How can a small helical protein hold on to a surface where greasy side chains lie among charged ones? Covering the nonpolar groups is usually favorable, but it also takes water away from their charged neighbors. That was the problem posed by this site on an SMI1/KNR4 family protein from Acinetobacter.

The target had this sequence: MVESKVQAIRYDSGSVSLDVINEFEEKFKIKFPNSFIKLISMHNGVKFVNNKFNYLDDESQDNESSISFCSFGKVDTTKIDDFQDYDVYGDEKIISFGLNGGGDYIAFDYRKNPTTDEPLVVIMYHDDFIEENFRSKMRVVKVADTFDEFLKLLHH

The starting design was a 64-residue minibinder: MKYDRLIELLKQYEETSEKYNEAHKMLAEGEGDPEDAILAAAVLKAKLKDYEIFIEKEIKRIAQ

Predicted structure:
Amino acid sequence: MVESKVQAIRYDSGSVSLDVINEFEEKFKIKFPNSFIKLISMHNGVKFVNNKFNYLDDESQDNESSISFCSFGKVDTTKIDDFQDYDVYGDEKIISFGLNGGGDYIAFDYRKNPTTDEPLVVIMYHDDFIEENFRSKMRVVKVADTFDEFLKLLHH
Amino acid sequence: MKYDRLIELLKQYEETSEKYNEAHKMLAEGEGDPEDAILAAAVLKAKLKDYEIFIEKEIKRIAQ
């Protein structure tokens, strides 16, 4: 029997209905990955024990960050709706789903394919903006090709 | 309209300020995970600072 690796959960806000998640998808006109929906519906606002990940940034430097997942539904301090601020991010097709301890956003990037259910996973740095057409946009760095690949990156 | 972006930035600032106050209220009342409240407050405070900068830039742009 092949034993699958199970990510240990430090905390979650319990389950949340698929209807609540679907309402968000319709409001923002995106589709979440099925694996994300399955995870969050059972473990809303999940915090893993192994919550760190490494990635190569756009300047070819190794980086380490962490993720704390946003929650859906009821009033909550990390409610996902509260971190979808278009003017702060500068791009309307990037949907935050997590935060790190430094205040950066971990997000799904739908810009190349707005109808995909397998968006890129990116990080946006809260204090690193680029100027474009008289607007400030957060610097966006790719972390993983899919949510499933992102989950494989998680470590202690 | 000439002022549409400024009005939206001010609305976003007000909404962000309300969420910041709510995060502190939830922490003080012991609702939910305190780590979530602390994290949210830090991010929202950073957003408030960013909106102040964006509002100032937009006022200068309109005045040109």

Nothing here was measured in an experiment; all structures and binding effects were computational predictions.

The binder's second helix ran across the target's Phe83, Val88, Leu99 and Phe129, with the first helix and a loop adding further contacts. A script chose the replacements, and each mutant was compared with the baseline, meaning the best design up to that point.

The first mutant was Phe54His, and between it and the baseline, neither was predicted to be the better binder. On the second helix, phenylalanine had rested against the target's Phe129 and Ser136. Histidine kept both neighbors, reached Val88 and hydrogen-bonded to its backbone. Perhaps that bond only repaid the cost of burying a more polar ring. The starting design stayed.

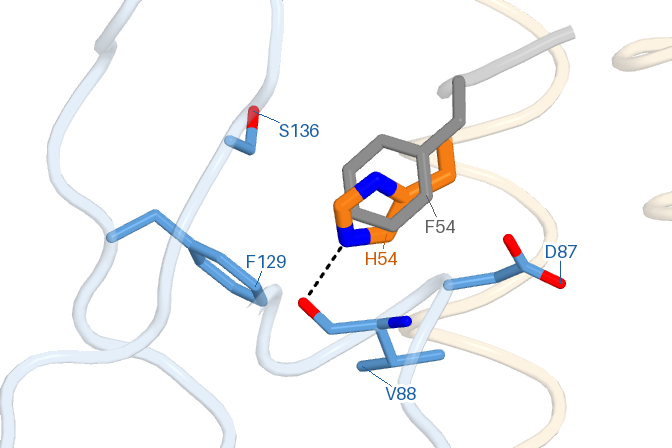
Phe54His is shown with the old side chain gray, the new one orange, and target residues Asp87, Val88, Phe129 and Ser136 blue. Throughout, dashed lines are the polar contacts of just the one model drawn; the text goes by what most predictions agree on, which may be fewer bonds.

For Glu22Leu with Ala23Ser, both on the first helix, the predicted outcome against the baseline was a wash. Position 22 had no lasting contact with the target as either residue, and serine gave up only alanine's faint touch on the target's Thr77. There seemed to be little at stake here, and neither replacement was kept.

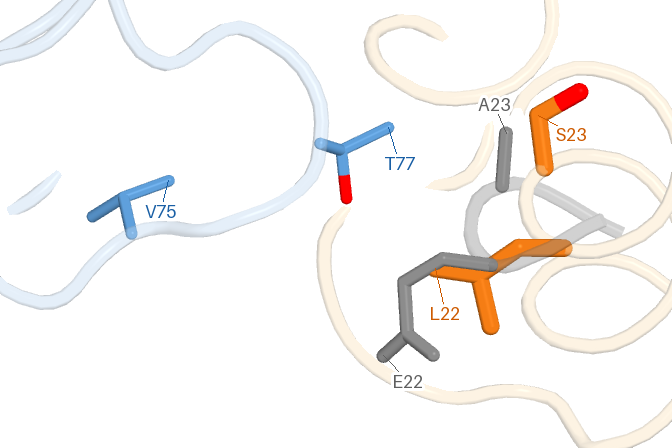
Glu22Leu and Ala23Ser appear with the target's Val75 and Thr77.

Ala37Asn came back with its predicted affinity flat. Early in the second helix, alanine had used its backbone to hydrogen-bond to the target's Thr77. Asparagine also bonded to that threonine, while the binder's Met26 lost contact with it. This looked like an even exchange, and alanine remained.

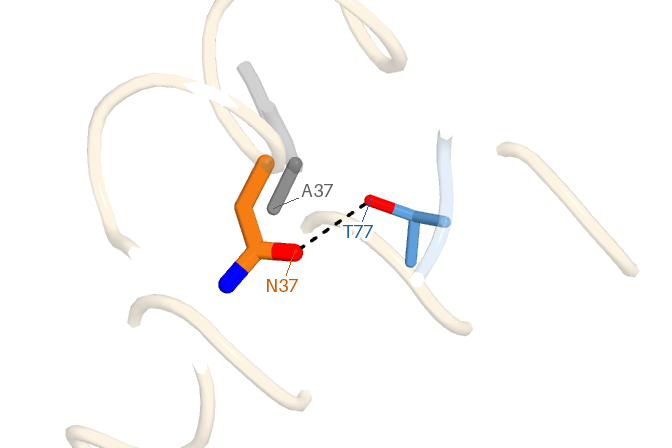
Ala37Asn is drawn beside the target's Thr77.

Relative to the baseline, Lys19Ile made an equivalent binder in the prediction. This first-helix lysine had lain against the target's Asp82 and formed a salt bridge with it. Isoleucine preserved the contact without the charge, and the binder's Asp36 gained hydrogen bonds elsewhere. Either the bridge was worth little or those gains covered its loss. Lysine was retained.

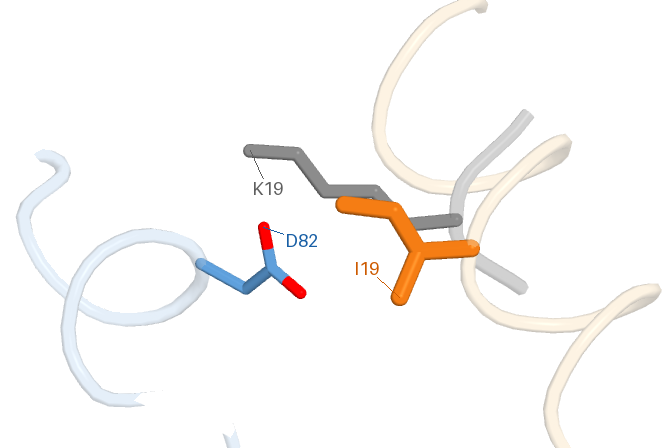
Lys19Ile is shown with the target's Asp82.

When Phe54Leu was tried, modelled binding rose. Leucine stayed against the target's Phe129 but exchanged the old ring's contact with Ser136 for one with Val88, and the binder's Arg5 and Asp50 gained hydrogen bonds. Histidine had also reached Val88 without benefit, so the advantage may have come from putting a compact, wholly nonpolar group between hydrophobic neighbors. This mutant became the baseline.

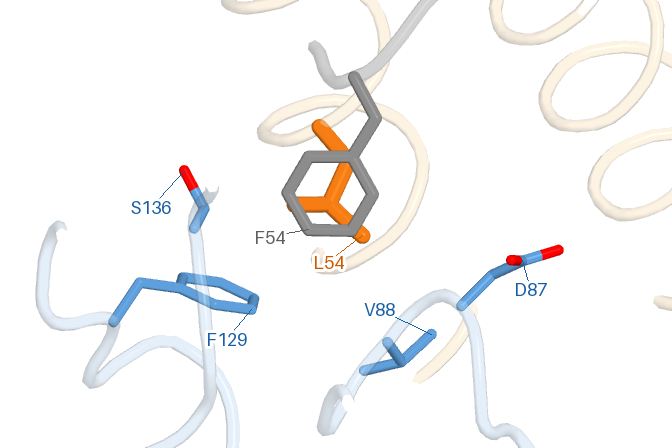
Phe54Leu appears among the target's Asp87, Val88, Phe129 and Ser136.

Between the baseline and Ile53Arg, the better predicted binder was the baseline. Isoleucine, on the second helix, had leaned on the target's Phe129. The mutant could not be placed on the target with confidence, so there were no reliable new contacts to explain the loss. It was set aside.

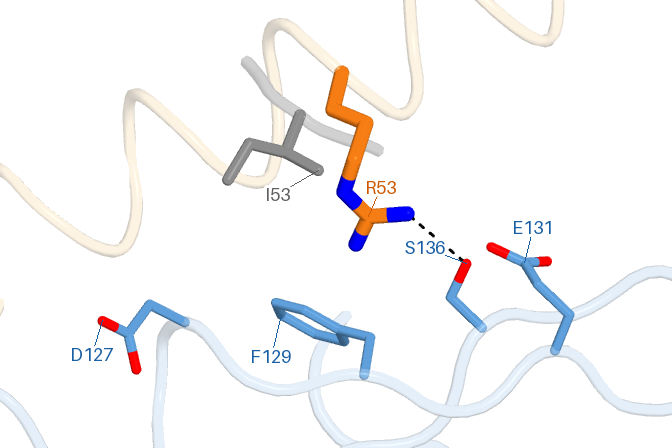
Ile53Arg is drawn with the target's Asp127, Phe129, Glu131 and Ser136.

The computed outcome for Asp36Gln was a draw with the baseline. Near the start of the second helix, aspartate had formed a salt bridge with the target's Lys47 and hydrogen bonds with Thr77 and Thr78, but sat close to the negative Asp76. Neutral glutamine hydrogen-bonded to that lysine and to Thr78. Losing an attraction and a repulsion together may have evened out, and aspartate stayed.

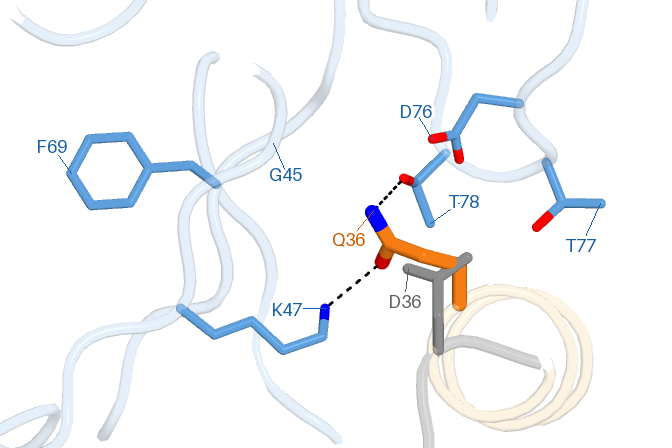
Asp36Gln is shown near the target's Lys47, Asp76, Thr77 and Thr78.

A mutant combining Lys47Leu and Ile53Arg registered a rise in predicted affinity. The binder's own Lys47, midway along the second helix, had paired with the target's Asp85 and bonded to the backbone of Asp82. Leucine instead nestled against Phe83, Asp85 and Val88. The new Arg53 kept contact with the target's Phe129 and hydrogen-bonded to Ser136.

Since Ile53Arg alone had lost against this same baseline, the leucine was what turned the result around, plausibly by covering nonpolar surface. Whether arginine helped in its company remained unknown, because Lys47Leu was never tried alone. Both entered the baseline.

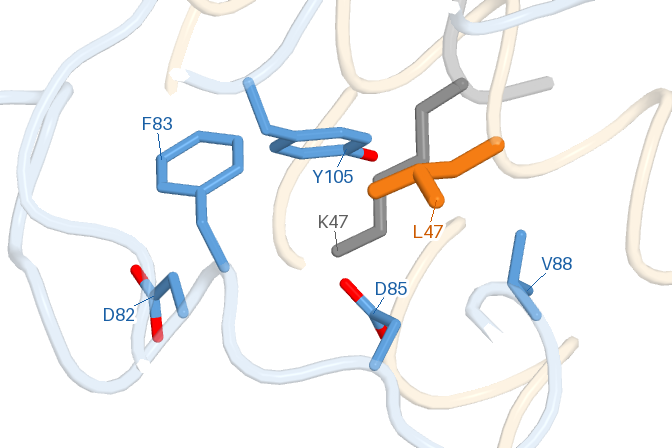
Lys47Leu appears with the target's Asp82, Phe83, Asp85, Val88 and Tyr105.

Compared with that baseline, Lys57Leu made a better predicted binder. Toward the end of the second helix, lysine had offered a salt bridge to the target's Glu131 and a hydrogen bond to Ser136. Leucine surrendered both and lay against Glu131 and Phe134. Exposed polar pairs compete with water, so covering an aromatic ring may have been worth more. The replacement was carried forward.

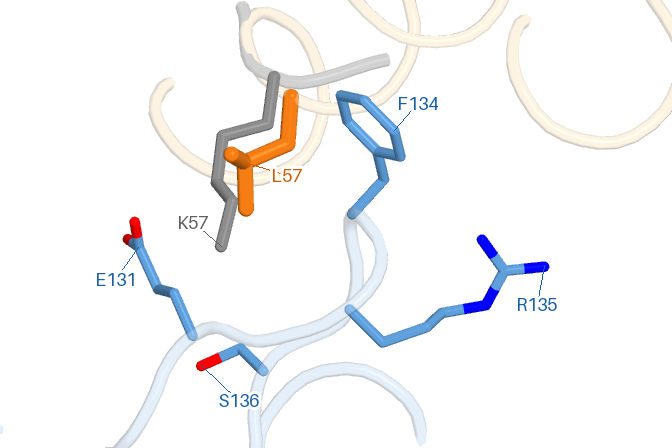
Lys57Leu is drawn with the target's Glu131, Phe134, Arg135 and Ser136.

With Asp50Asn, binding held steady in the model. Both side chains met the target's Val88 from the middle of the second helix, and aspartate's hydrogen bond to His126 became a bond to that target residue's backbone. The negative charge appeared dispensable, but the baseline was unchanged.

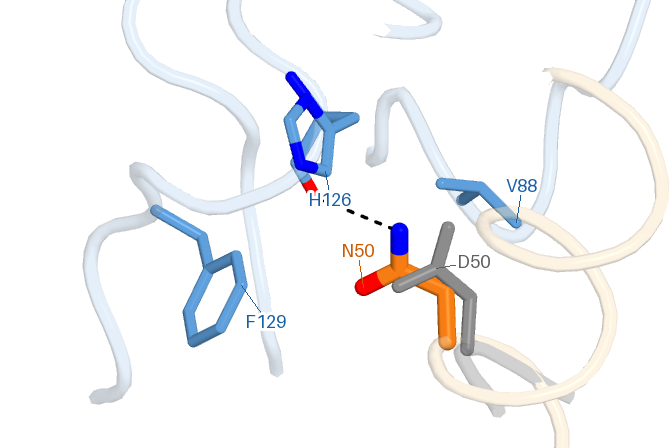
Asp50Asn is shown with the target's Val88, His126 and Phe129.

Of the baseline and Leu57Trp, neither came out ahead in predicted binding. Tryptophan kept leucine's contacts with the target's Glu131 and Phe134 and spread onto Phe129, Arg135 and Ser136. However, the binder's Leu39, Val43 and Leu47 each lost some packing, so the larger ring may have gained locally at the expense of fit elsewhere. Leucine stayed.

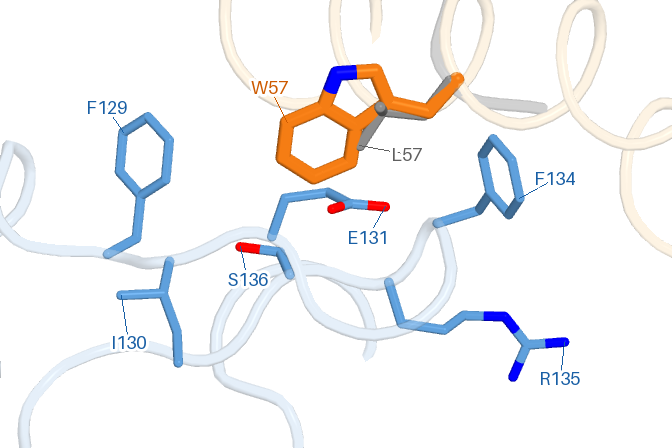
Leu57Trp appears among the target's Phe129, Glu131, Phe134, Arg135 and Ser136.

For Ala42Val with Val43Thr, the computed outcome against the baseline was a gain. On the second helix, Ala42 had lacked a steady partner, whereas valine just grazed the target's Gly101, Gly102 and Gly103. Thr43 preserved its predecessor's contacts with the target's Phe83, Leu99 and Gly103 and added Tyr105. Threonine has nearly valine's shape, and glycines leave room for a close approach, so the pair may have fitted more snugly. Their contributions could not be separated, and both were kept.

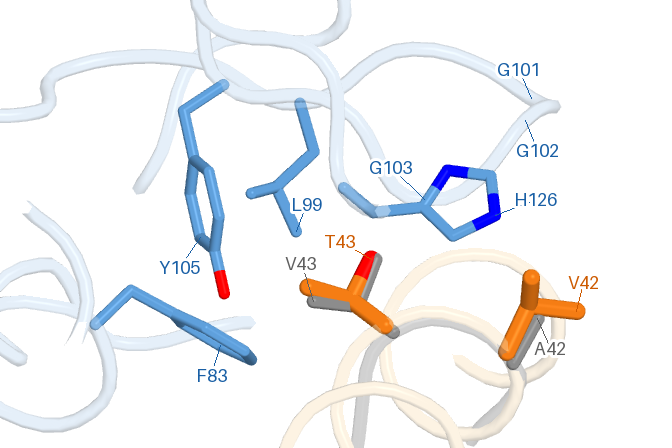
Ala42Val and Val43Thr are drawn with the target's Phe83, Leu99, Gly101 to Gly103 and Tyr105.

Lys19His sent predicted affinity down. Histidine still touched the target's Asp82 but lost the salt bridge. So had isoleucine, harmlessly, on an earlier baseline, which made charge alone a doubtful explanation. This time the binder's Asp36 also lost its contact with the target's Thr77 and a backbone hydrogen bond to Thr78, which may have mattered. Lysine remained.

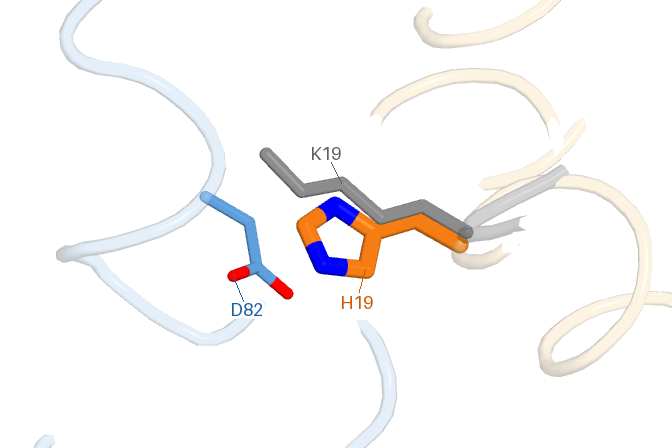
Lys19His is shown beside the target's Asp82.

Relative to the baseline, Lys19His with Asp36Thr made a far poorer binder in the prediction. Histidine again lacked the bridge to the target's Asp82. Threonine replaced aspartate's salt bridge to the target's Lys47 with a hydrogen bond and touched Asp76 and Thr78, but the hydrogen bonds to Thr78 vanished and the whole binder shifted. As Lys19His alone had cost less, threonine apparently deepened the loss, at least in this pairing. Neither was adopted.

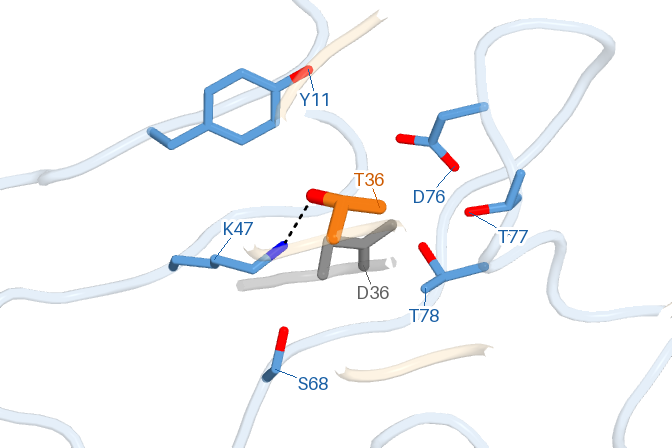
Asp36Thr appears with the target's Tyr11, Lys47, Asp76, Thr77 and Thr78.

When Glu58Asp was tried, modelled binding fell steeply. Late in the second helix, glutamate had formed a salt bridge with the target's Arg135. Aspartate, with the same charge but one methylene fewer, found no stable partner, and the binder's distant Asp33 also lost its bridge to the target's Arg10. The likely lesson was that a charge needs enough reach. Glutamate stayed.

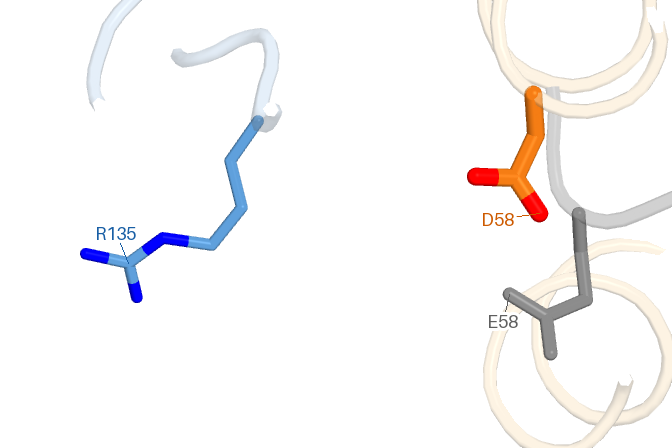
Glu58Asp is drawn with the target's Arg135.

Between the baseline and Asp36Tyr, the binding prediction favored the baseline. Tyrosine lay against the target's Tyr11, Gly45, Lys47 and Thr78 and bonded to the backbone of Gly45, but gave up aspartate's salt bridge and its hydrogen bonds to Thr78. The tolerated glutamine had kept a bond to Thr78 while threonine and tyrosine had not, suggesting that this bonding mattered more than charge. The replacement was dropped.

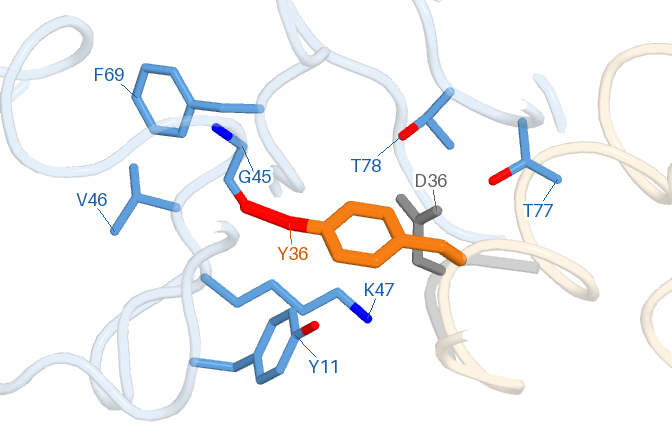
Asp36Tyr is shown among the target's Tyr11, Gly45, Lys47 and Thr78.

The best design overall therefore carried Ala42Val, Val43Thr, Lys47Leu, Ile53Arg, Phe54Leu and Lys57Leu. It was predicted to bind far better than the start, with a confidently modelled interface.

Its sequence was: MKYDRLIELLKQYEETSEKYNEAHKMLAEGEGDPEDAILAAVTLKALLKDYERLIELEIKRIAQ

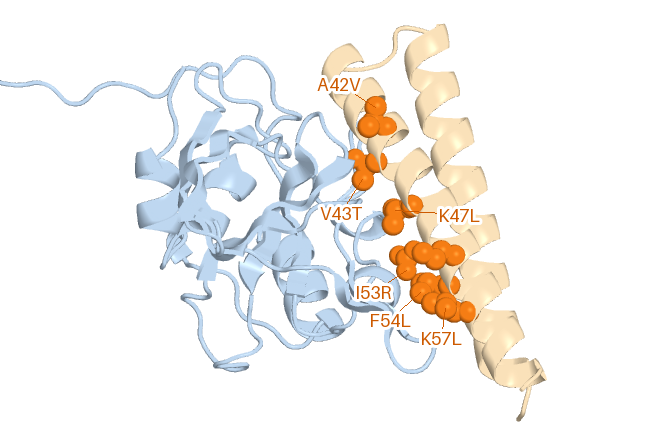
The final complex is shown with the target pale blue, the binder pale orange, and side chains that differ from the start as orange spheres.

So what did this target want? The predictions favored a second helix with medium-sized nonpolar side chains along its face: leucine at 47 against the target's Phe83 and Val88, at 54 against Val88, and at 57 against Phe134. Aromatic rings at binder positions 54 and 57 offered no advantage over leucine. The binder's small, branched Val42 and Thr43 were favored as a pair beside the target's glycine stretch, and Arg53 was accepted only alongside Leu47.

At either end of that face, the predictions favored polar groups with suitable geometry. Binder position 36 called for aspartate or glutamine, able to bond to both the target's Lys47 and Thr78, and position 58 for a glutamate long enough to reach the target's Arg135. They argued against shortening that glutamate, against histidine at binder position 19, and against tyrosine or, probably, threonine at 36.